# Tuning a nanobody against a manganese transport regulator

The target is an archaeal manganese transport regulator.

Target sequence: MNEKEQYLKTIYDLTSSGEETTTTKQVSENLNVSNASASEAVQKLEEDKLVCRVPYKGFTLSPPGKKLGKELREKNQKLEKLFRKAEVEDPEEEAERVENHISSEVVEKLLSKLD

Starting nanobody, numbered sequentially along the chain: QVQLVESGGALVQPGGSLRLSCAASGFIVRISRMRWYRQAPGKEREWVAGISSNGGYTKYEDSVKGRFTISRDDARNTVYLQMNSLKPEDTAVYYCAKVFRGVRQPETIYWGQGTQVTVSS

The predicted pose of the binder on its target:
Amino acid sequence: MNEKEQYLKTIYDLTSSGEETTTTKQVSENLNVSNASASEAVQKLEEDKLVCRVPYKGFTLSPPGKKLGKELREKNQKLEKLFRKAEVEDPEEEAERVENHISSEVVEKLLSKLD
Amino acid sequence: QVQLVESGGALVQPGGSLRLSCAASGFIVRISRMRWYRQAPGKEREWVAGISSNGGYTKYEDSVKGRFTISRDDARNTVYLQMNSLKPEDTAVYYCAKVFRGVRQPETIYWGQGTQVTVSS
Repeated sequence: MNEKEQYLKTIYDLTSSGEETTTTKQVSENLNVSNASASEAVQKLEEDKLVCRVPYKGFTLSPPGKKLGKELREKNQKLEKLFRKAEVEDPEEEAERVENHISSEVVEKLLSKLD
Repeated sequence: QVQLVESGGALVQPGGSLRLSCAASGFIVRISRMRWYRQAPGKEREWVAGISSNGGYTKYEDSVKGRFTISRDDARNTVYLQMNSLKPEDTAVYYCAKVFRGVRQPETIYWGQGTQVTVSS
């Protein structure tokens, strides 16, 4: 589950929020995983109807995939902001460490306490 | 294949300016965490500046704040380090770095070959 979300967030970025296509090669390169691992992960996302194949161009996000990708990206950005406000040494690293173990609702509440 | 090619290093006088470039291929700078590091002779490589993957946040080591600026050109897939008011202690080999967190892997840093900056009167 956490692995799936990491792939989906990266695909959201690579496809410019689902407006463009990407390839398993681009996914594997940007996540530093094998082509086989990226292909398996994309296949699982397709089975869950989160991505759509585009013949000869690769794949992109389905409407549900865009929605979930947006939610994951927004949570990541809010966590980065929270950690920057707290003057954490590496906000991006800490956000990636935590994002799959905290709900968006909790992040929203914590961030509102700092505004 | 991830490649990072730094350029722009030169010999300059104290108070001078340089702009370093880092041309990237095999990945997309626009969605990547990018950093500059430097290594002075006989010292360990140290972090100098970083730009977040979405480009909305930059951070600098205290000794370079106000003098150095990291930026990027997403269309050219290139990262820059503008260095102003250079001091002899800025003398080092400067390295561009891609930072990413892989699936089930610790944070990984990919390095360029480096470009030499020498600040001397």

Every structure and binding outcome here is a computer prediction, not a measurement.

## 1. Positions 31, 53 and 100

Against the starting nanobody, changing isoleucine 31 to glutamate, serine 53 to phenylalanine and phenylalanine 100 to asparagine sharply lowers predicted affinity. No reliable pose emerges. Originally, Ile31 rests against the target's Asp13 and Leu14, Ser53 hydrogen-bonds to its Glu92, and Phe100 covers its Asn30 through Asn32. Disturbing any of these could be costly.

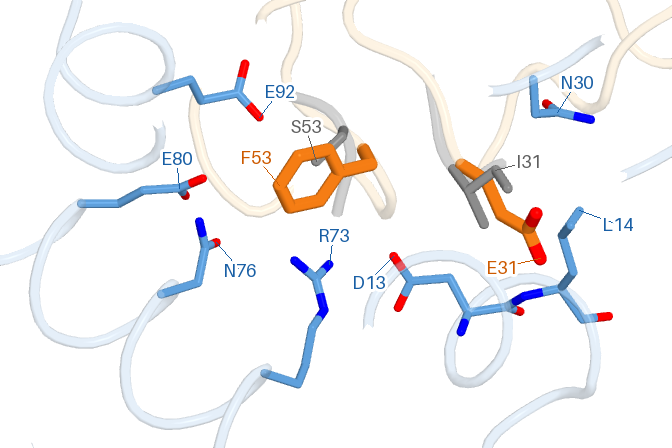
Isoleucine 31 to glutamate and serine 53 to phenylalanine, overlaid on the earlier pose, with old side chains gray, new ones orange and target residues, including Asp13, Leu14 and Glu92, blue. Throughout, dashed lines are the polar contacts of just the one model drawn; the text counts only contacts that most of the models share.

## 2. Position 108

For threonine 108 to aspartate, predicted binding stays about level with the best design so far, still the original. The threonine only grazes target Asn32, and the aspartate finds no lasting partner.

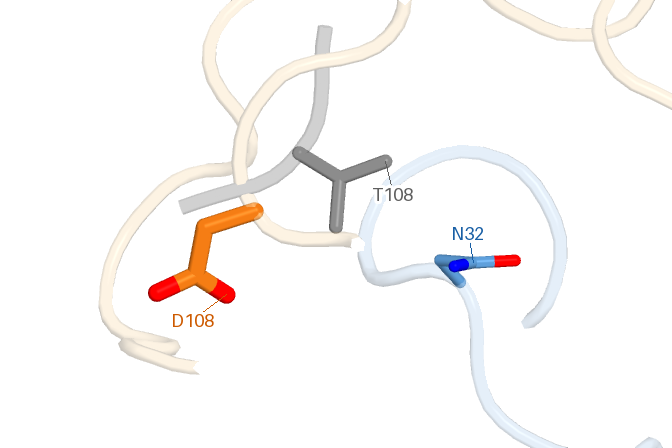
Threonine 108 to aspartate, beside target Asn32.

## 3. Positions 100 and 104

After changing phenylalanine 100 to histidine and arginine 104 to tyrosine, the binder is expected to lose affinity. His100 hydrogen-bonds to the backbone of target Leu31 but gives up packing against Asn30. Tyr104 trades a salt bridge with target Glu3 for a hydrogen bond to Asn2. Either exchange could be responsible.

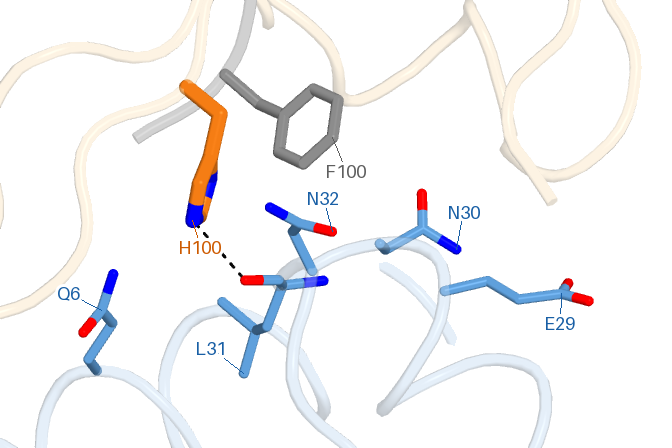
Phenylalanine 100 to histidine, near target Asn30, Leu31 and Asn32.

## 4. Positions 51 and 102

Changing isoleucine 51 to tyrosine and glycine 102 to isoleucine keeps modelled affinity near baseline. Ile102 settles against target Gln6 and Val33, while Tyr51 makes no sustained contact. The added packing brings no net benefit, and neither change is kept.

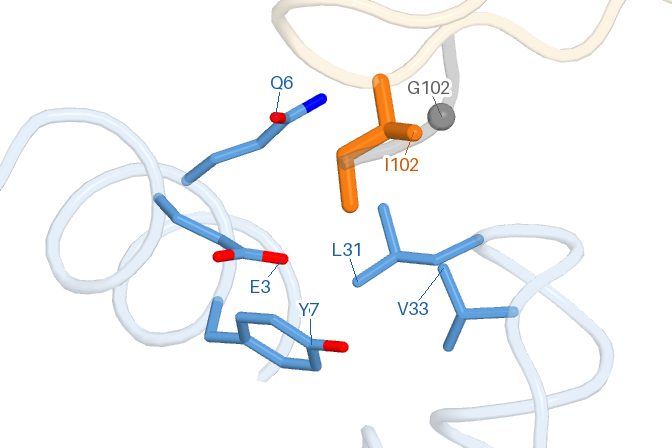
Glycine 102 to isoleucine, near target Gln6 and Val33.

## 5. Positions 30 and 102

With arginine 30 to serine and glycine 102 to serine, computed binding is essentially unchanged. The nanobody shifts: Ser102 hydrogen-bonds to target Glu96, and Ser30 has no stable partner. Binder Asn54 gains contacts while Arg35 loses its salt bridge to target Asp90, so gains and losses may cancel.

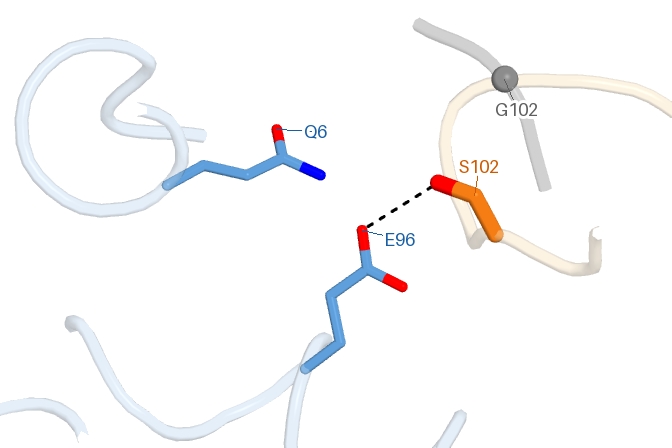
Glycine 102 to serine, near target Gln6 and Glu96, with the old binder overlaid on the new pose.

## 6. Position 26

After glycine 26 to phenylalanine, the binder shows a predicted gain in affinity and becomes the best design so far. Both residues merely brush target Glu29 here, so direct contact does not explain the gain. Elsewhere, binder Arg33 and Glu107 now press against target Glu93.

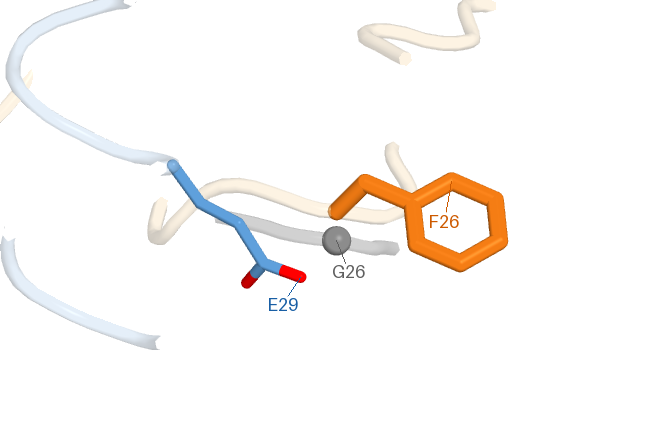
Glycine 26 to phenylalanine, beside target Glu29.

## 7. Position 101

With the Phe26 design as baseline, arginine 101 to histidine leaves predicted affinity about the same and is not kept. A salt bridge to target Glu93 becomes a hydrogen bond, perhaps offset by relieving repulsion from target Arg97.

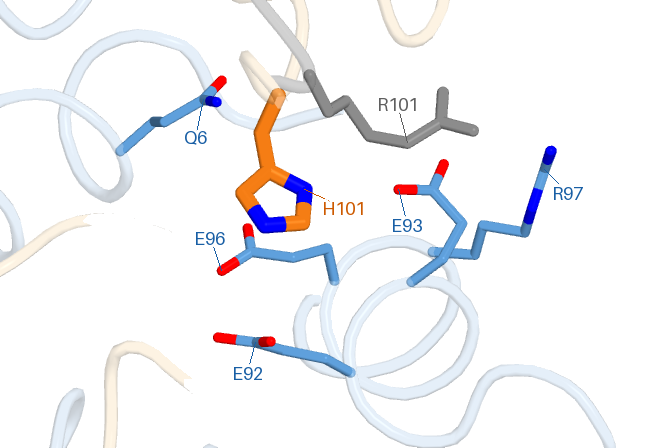
Arginine 101 to histidine, near target Glu93, Glu96 and Arg97.

## 8. Positions 31 and 51

For isoleucine 31 to leucine and isoleucine 51 to methionine, modelled binding deteriorates severely. Leu31 still meets target Asp13 and Leu14, and Met51 has no steady contact, but binder Arg30 loses its hydrogen bond to the Asp13 backbone. Since position 51 tolerates tyrosine in design 4, side-chain shape at 31 is the likelier cause.

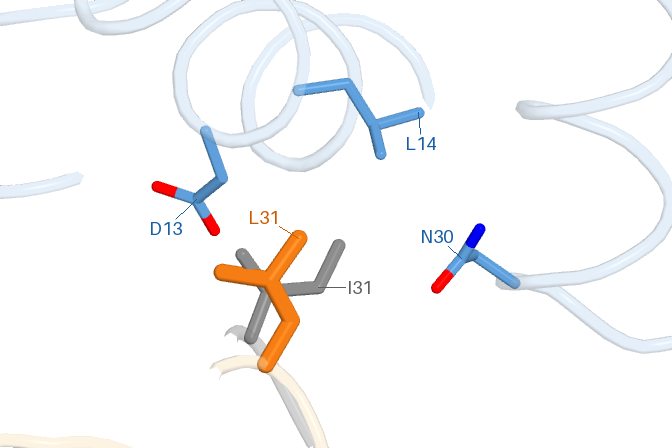
Isoleucine 31 to leucine, near target Asp13 and Leu14.

## 9. Positions 52 and 57

After serine 52 to arginine and tyrosine 57 to tryptophan, expected affinity falls. Arg52 forms a salt bridge with target Glu80, and Trp57 lies against target Arg84 as the tyrosine does. These favorable-looking contacts leave the loss unexplained.

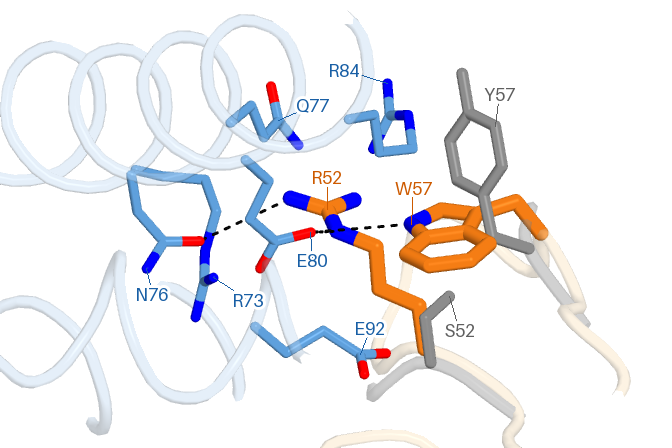
Serine 52 to arginine and tyrosine 57 to tryptophan, near target Glu80 and Arg84.

## 10. Positions 31 and 51

Against the best design so far, isoleucine 31 to arginine with isoleucine 51 to lysine greatly lowers predicted affinity. The binder cannot be placed reliably. Although target Asp13 is acidic, a long charged side chain may be a poor substitute for compact, nonpolar packing beside Leu14.

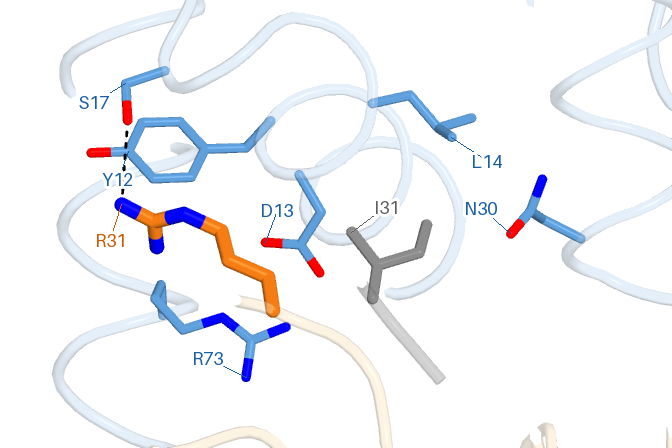
Isoleucine 31 to arginine, with target Asp13, Leu14 and Arg73.

## 11. Positions 53, 57 and 105

With serine 53 to glycine, tyrosine 57 to glutamate and glutamine 105 to phenylalanine, computed binding is far weaker. Gly53 loses the serine's hydrogen bonds to target Glu92, and Glu57 meets target Arg84 without an aromatic face. These losses may outweigh Phe105's new packing against target Arg97.

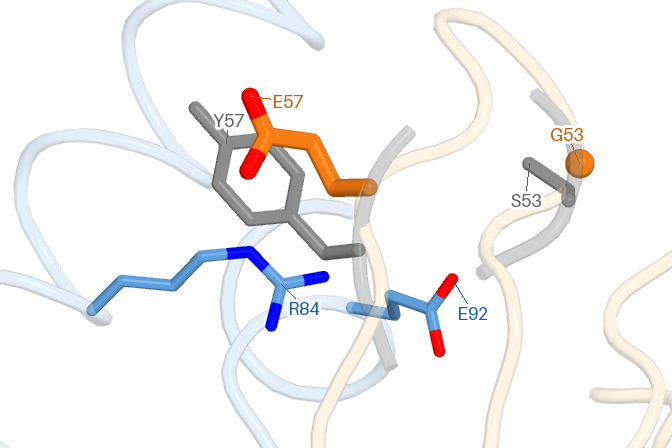
Serine 53 to glycine and tyrosine 57 to glutamate, near target Arg84 and Glu92.

## 12. Positions 28, 54 and 107

After isoleucine 28 to threonine, asparagine 54 to leucine and glutamate 107 to proline, the binder shows a large predicted gain in affinity, and all three carry forward. Thr28's hydroxyl adds a hydrogen bond to target Asn30, and Leu54 leans on target Arg73. Pro107 still touches target Glu93 but removes a negative charge that sat close to it and to Asp90. Each could help, though none is tested alone.

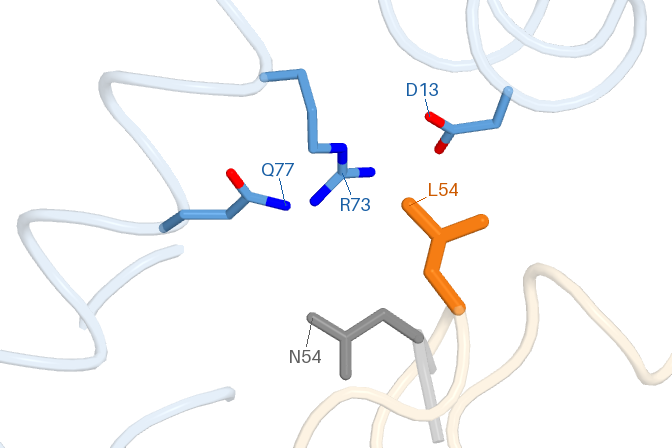
Asparagine 54 to leucine, near target Asp13, Arg73 and Gln77.

## 13. Positions 27, 54 and 103

From this new baseline, phenylalanine 27 to arginine, leucine 54 to glutamine and valine 103 to isoleucine steeply lower modelled affinity. Ile103 reaches target Tyr7, Leu31 and Val33, but Gln54 only skims Arg73 and Arg27 finds no stable partner. Hydrogen bonds from binder Thr28 to target Asn30 and binder Arg101 to target Gln6 also vanish, suggesting the loops sit less well.

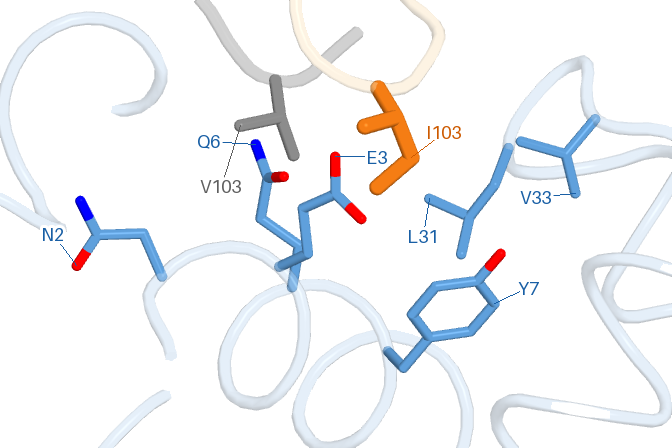
Valine 103 to isoleucine, near target Gln6, Tyr7, Leu31 and Val33.

## 14. Position 100

For phenylalanine 100 to arginine, predicted binding deteriorates. Arg100 hydrogen-bonds to the target's Asn32 and Glu29 backbone but no longer covers Leu31. Together with the asparagine and histidine designs, this suggests that polar contacts do not replace a nonpolar ring here.

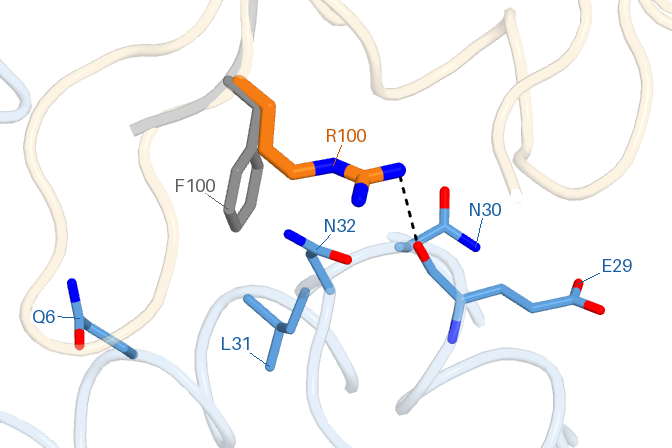
Phenylalanine 100 to arginine, near target Glu29, Leu31 and Asn32.

## 15. Positions 98 and 104

After lysine 98 to arginine and arginine 104 to serine, expected affinity rises, and both changes are kept. Arg98 hydrogen-bonds to the backbone of target Asn30, a residue the lysine hardly reaches. Position 104 has no lasting contact before or after, so the new bond is a plausible but unproven explanation.

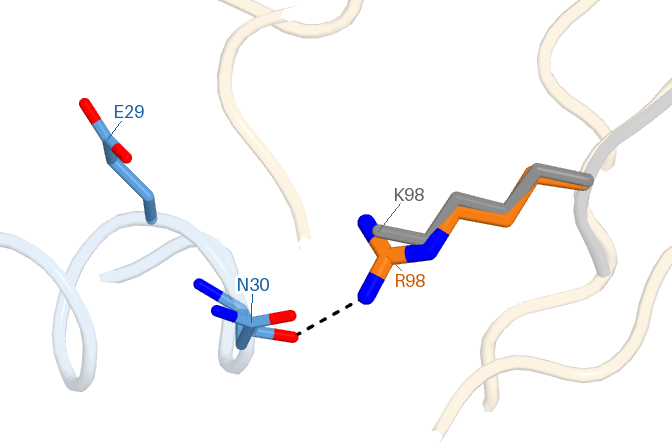
Lysine 98 to arginine, beside target Glu29 and Asn30.

## 16. Position 59

Against the best design so far, lysine 59 to arginine holds computed affinity about level. Arg59 adds a salt bridge to target Asp90 and a hydrogen bond to the Glu89 backbone without evident benefit, so lysine stays.

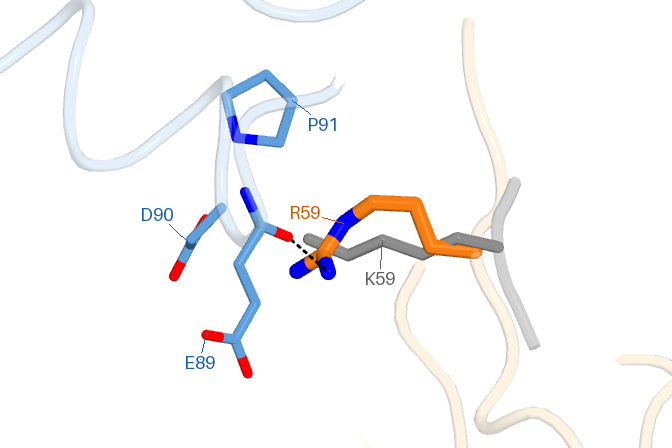
Lysine 59 to arginine, near target Glu89, Asp90 and Pro91.

## 17. Positions 27, 28 and 31

With phenylalanine 27 to leucine, threonine 28 to valine and isoleucine 31 to valine, predicted binding worsens greatly. Leu27 touches target Asn30 and Val28 meets target Leu14, but Val28 lacks the hydroxyl that bonds to Asn30. The shorter Val31 also lets go of Leu14 and Asn30. Both losses may contribute.

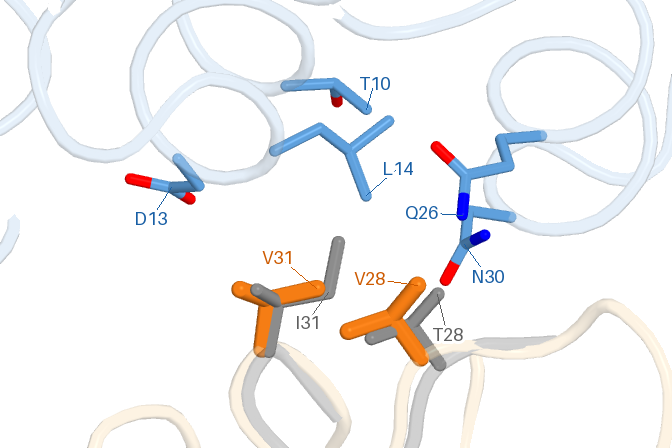
Isoleucine 31 to valine and threonine 28 to valine, near target Asp13, Leu14 and Asn30.

## 18. Positions 31 and 98

After isoleucine 31 to glycine and arginine 98 to glutamine, the binder shows a large loss in modelled affinity. Glycine has no side chain to fit against target Asp13, Leu14 and Asn30. The side-chain hydrogen bonds from binder positions 28 and 98 to Asn30 disappear too, probably loosening this whole patch.

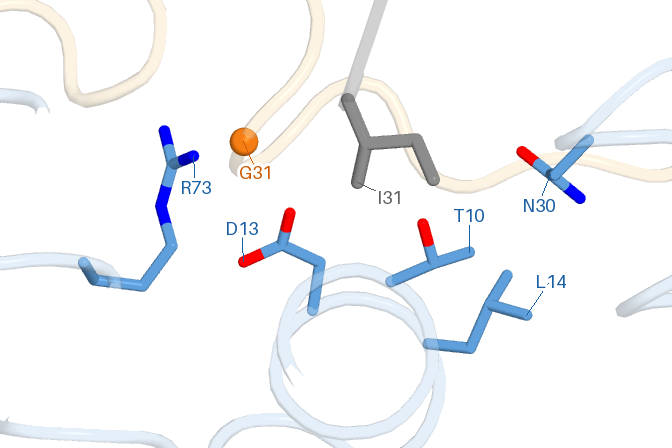
Isoleucine 31 to glycine, near target Asp13, Leu14 and Asn30.

## What this target wants

Design 15 is the best overall, with predicted binding far stronger than at the start. It carries Phe26, Thr28, Leu54, Arg98, Ser104 and Pro107.

Final sequence: QVQLVESGGALVQPGGSLRLSCAASFFTVRISRMRWYRQAPGKEREWVAGISSLGGYTKYEDSVKGRFTISRDDARNTVYLQMNSLKPEDTAVYYCARVFRGVSQPPTIYWGQGTQVTVSS

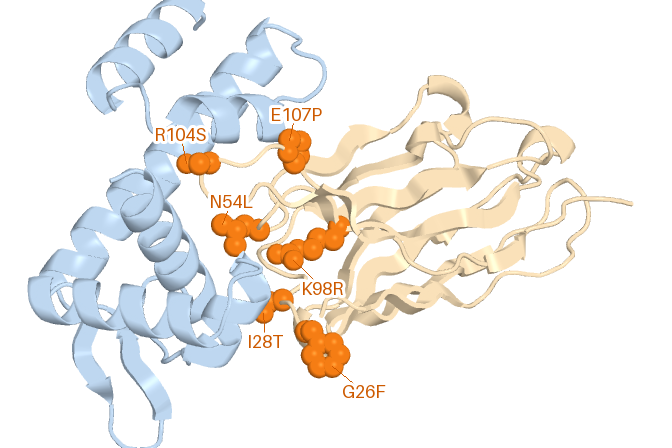
The final complex, with the target pale blue, the binder pale orange and side chains that differ from the start as orange spheres.

Around the target's Leu14 and Glu29 through Asn32, the predictions favor close nonpolar packing edged with hydrogen bonds. On the binder, that means isoleucine at 31, phenylalanine at 26 and 100, and Thr28 and Arg98 bonding to target Asn30.

Opposite the acidic Asp90, Glu92, Glu93 and Glu96, the favored binder offers positive Arg33 and Arg35, a hydrogen-bonding Ser53, arginine or histidine at 101, and uncharged Pro107. Its Leu54 and Tyr57 supply packing surfaces for target Arg73 and Arg84.

The predictions argue against polar replacements for Phe100 and against replacing Ile31: every design without that isoleucine fares far worse, although each includes other changes. They also caution against chasing extra salt bridges, since those from binder positions 52 and 59 come with no predicted gain.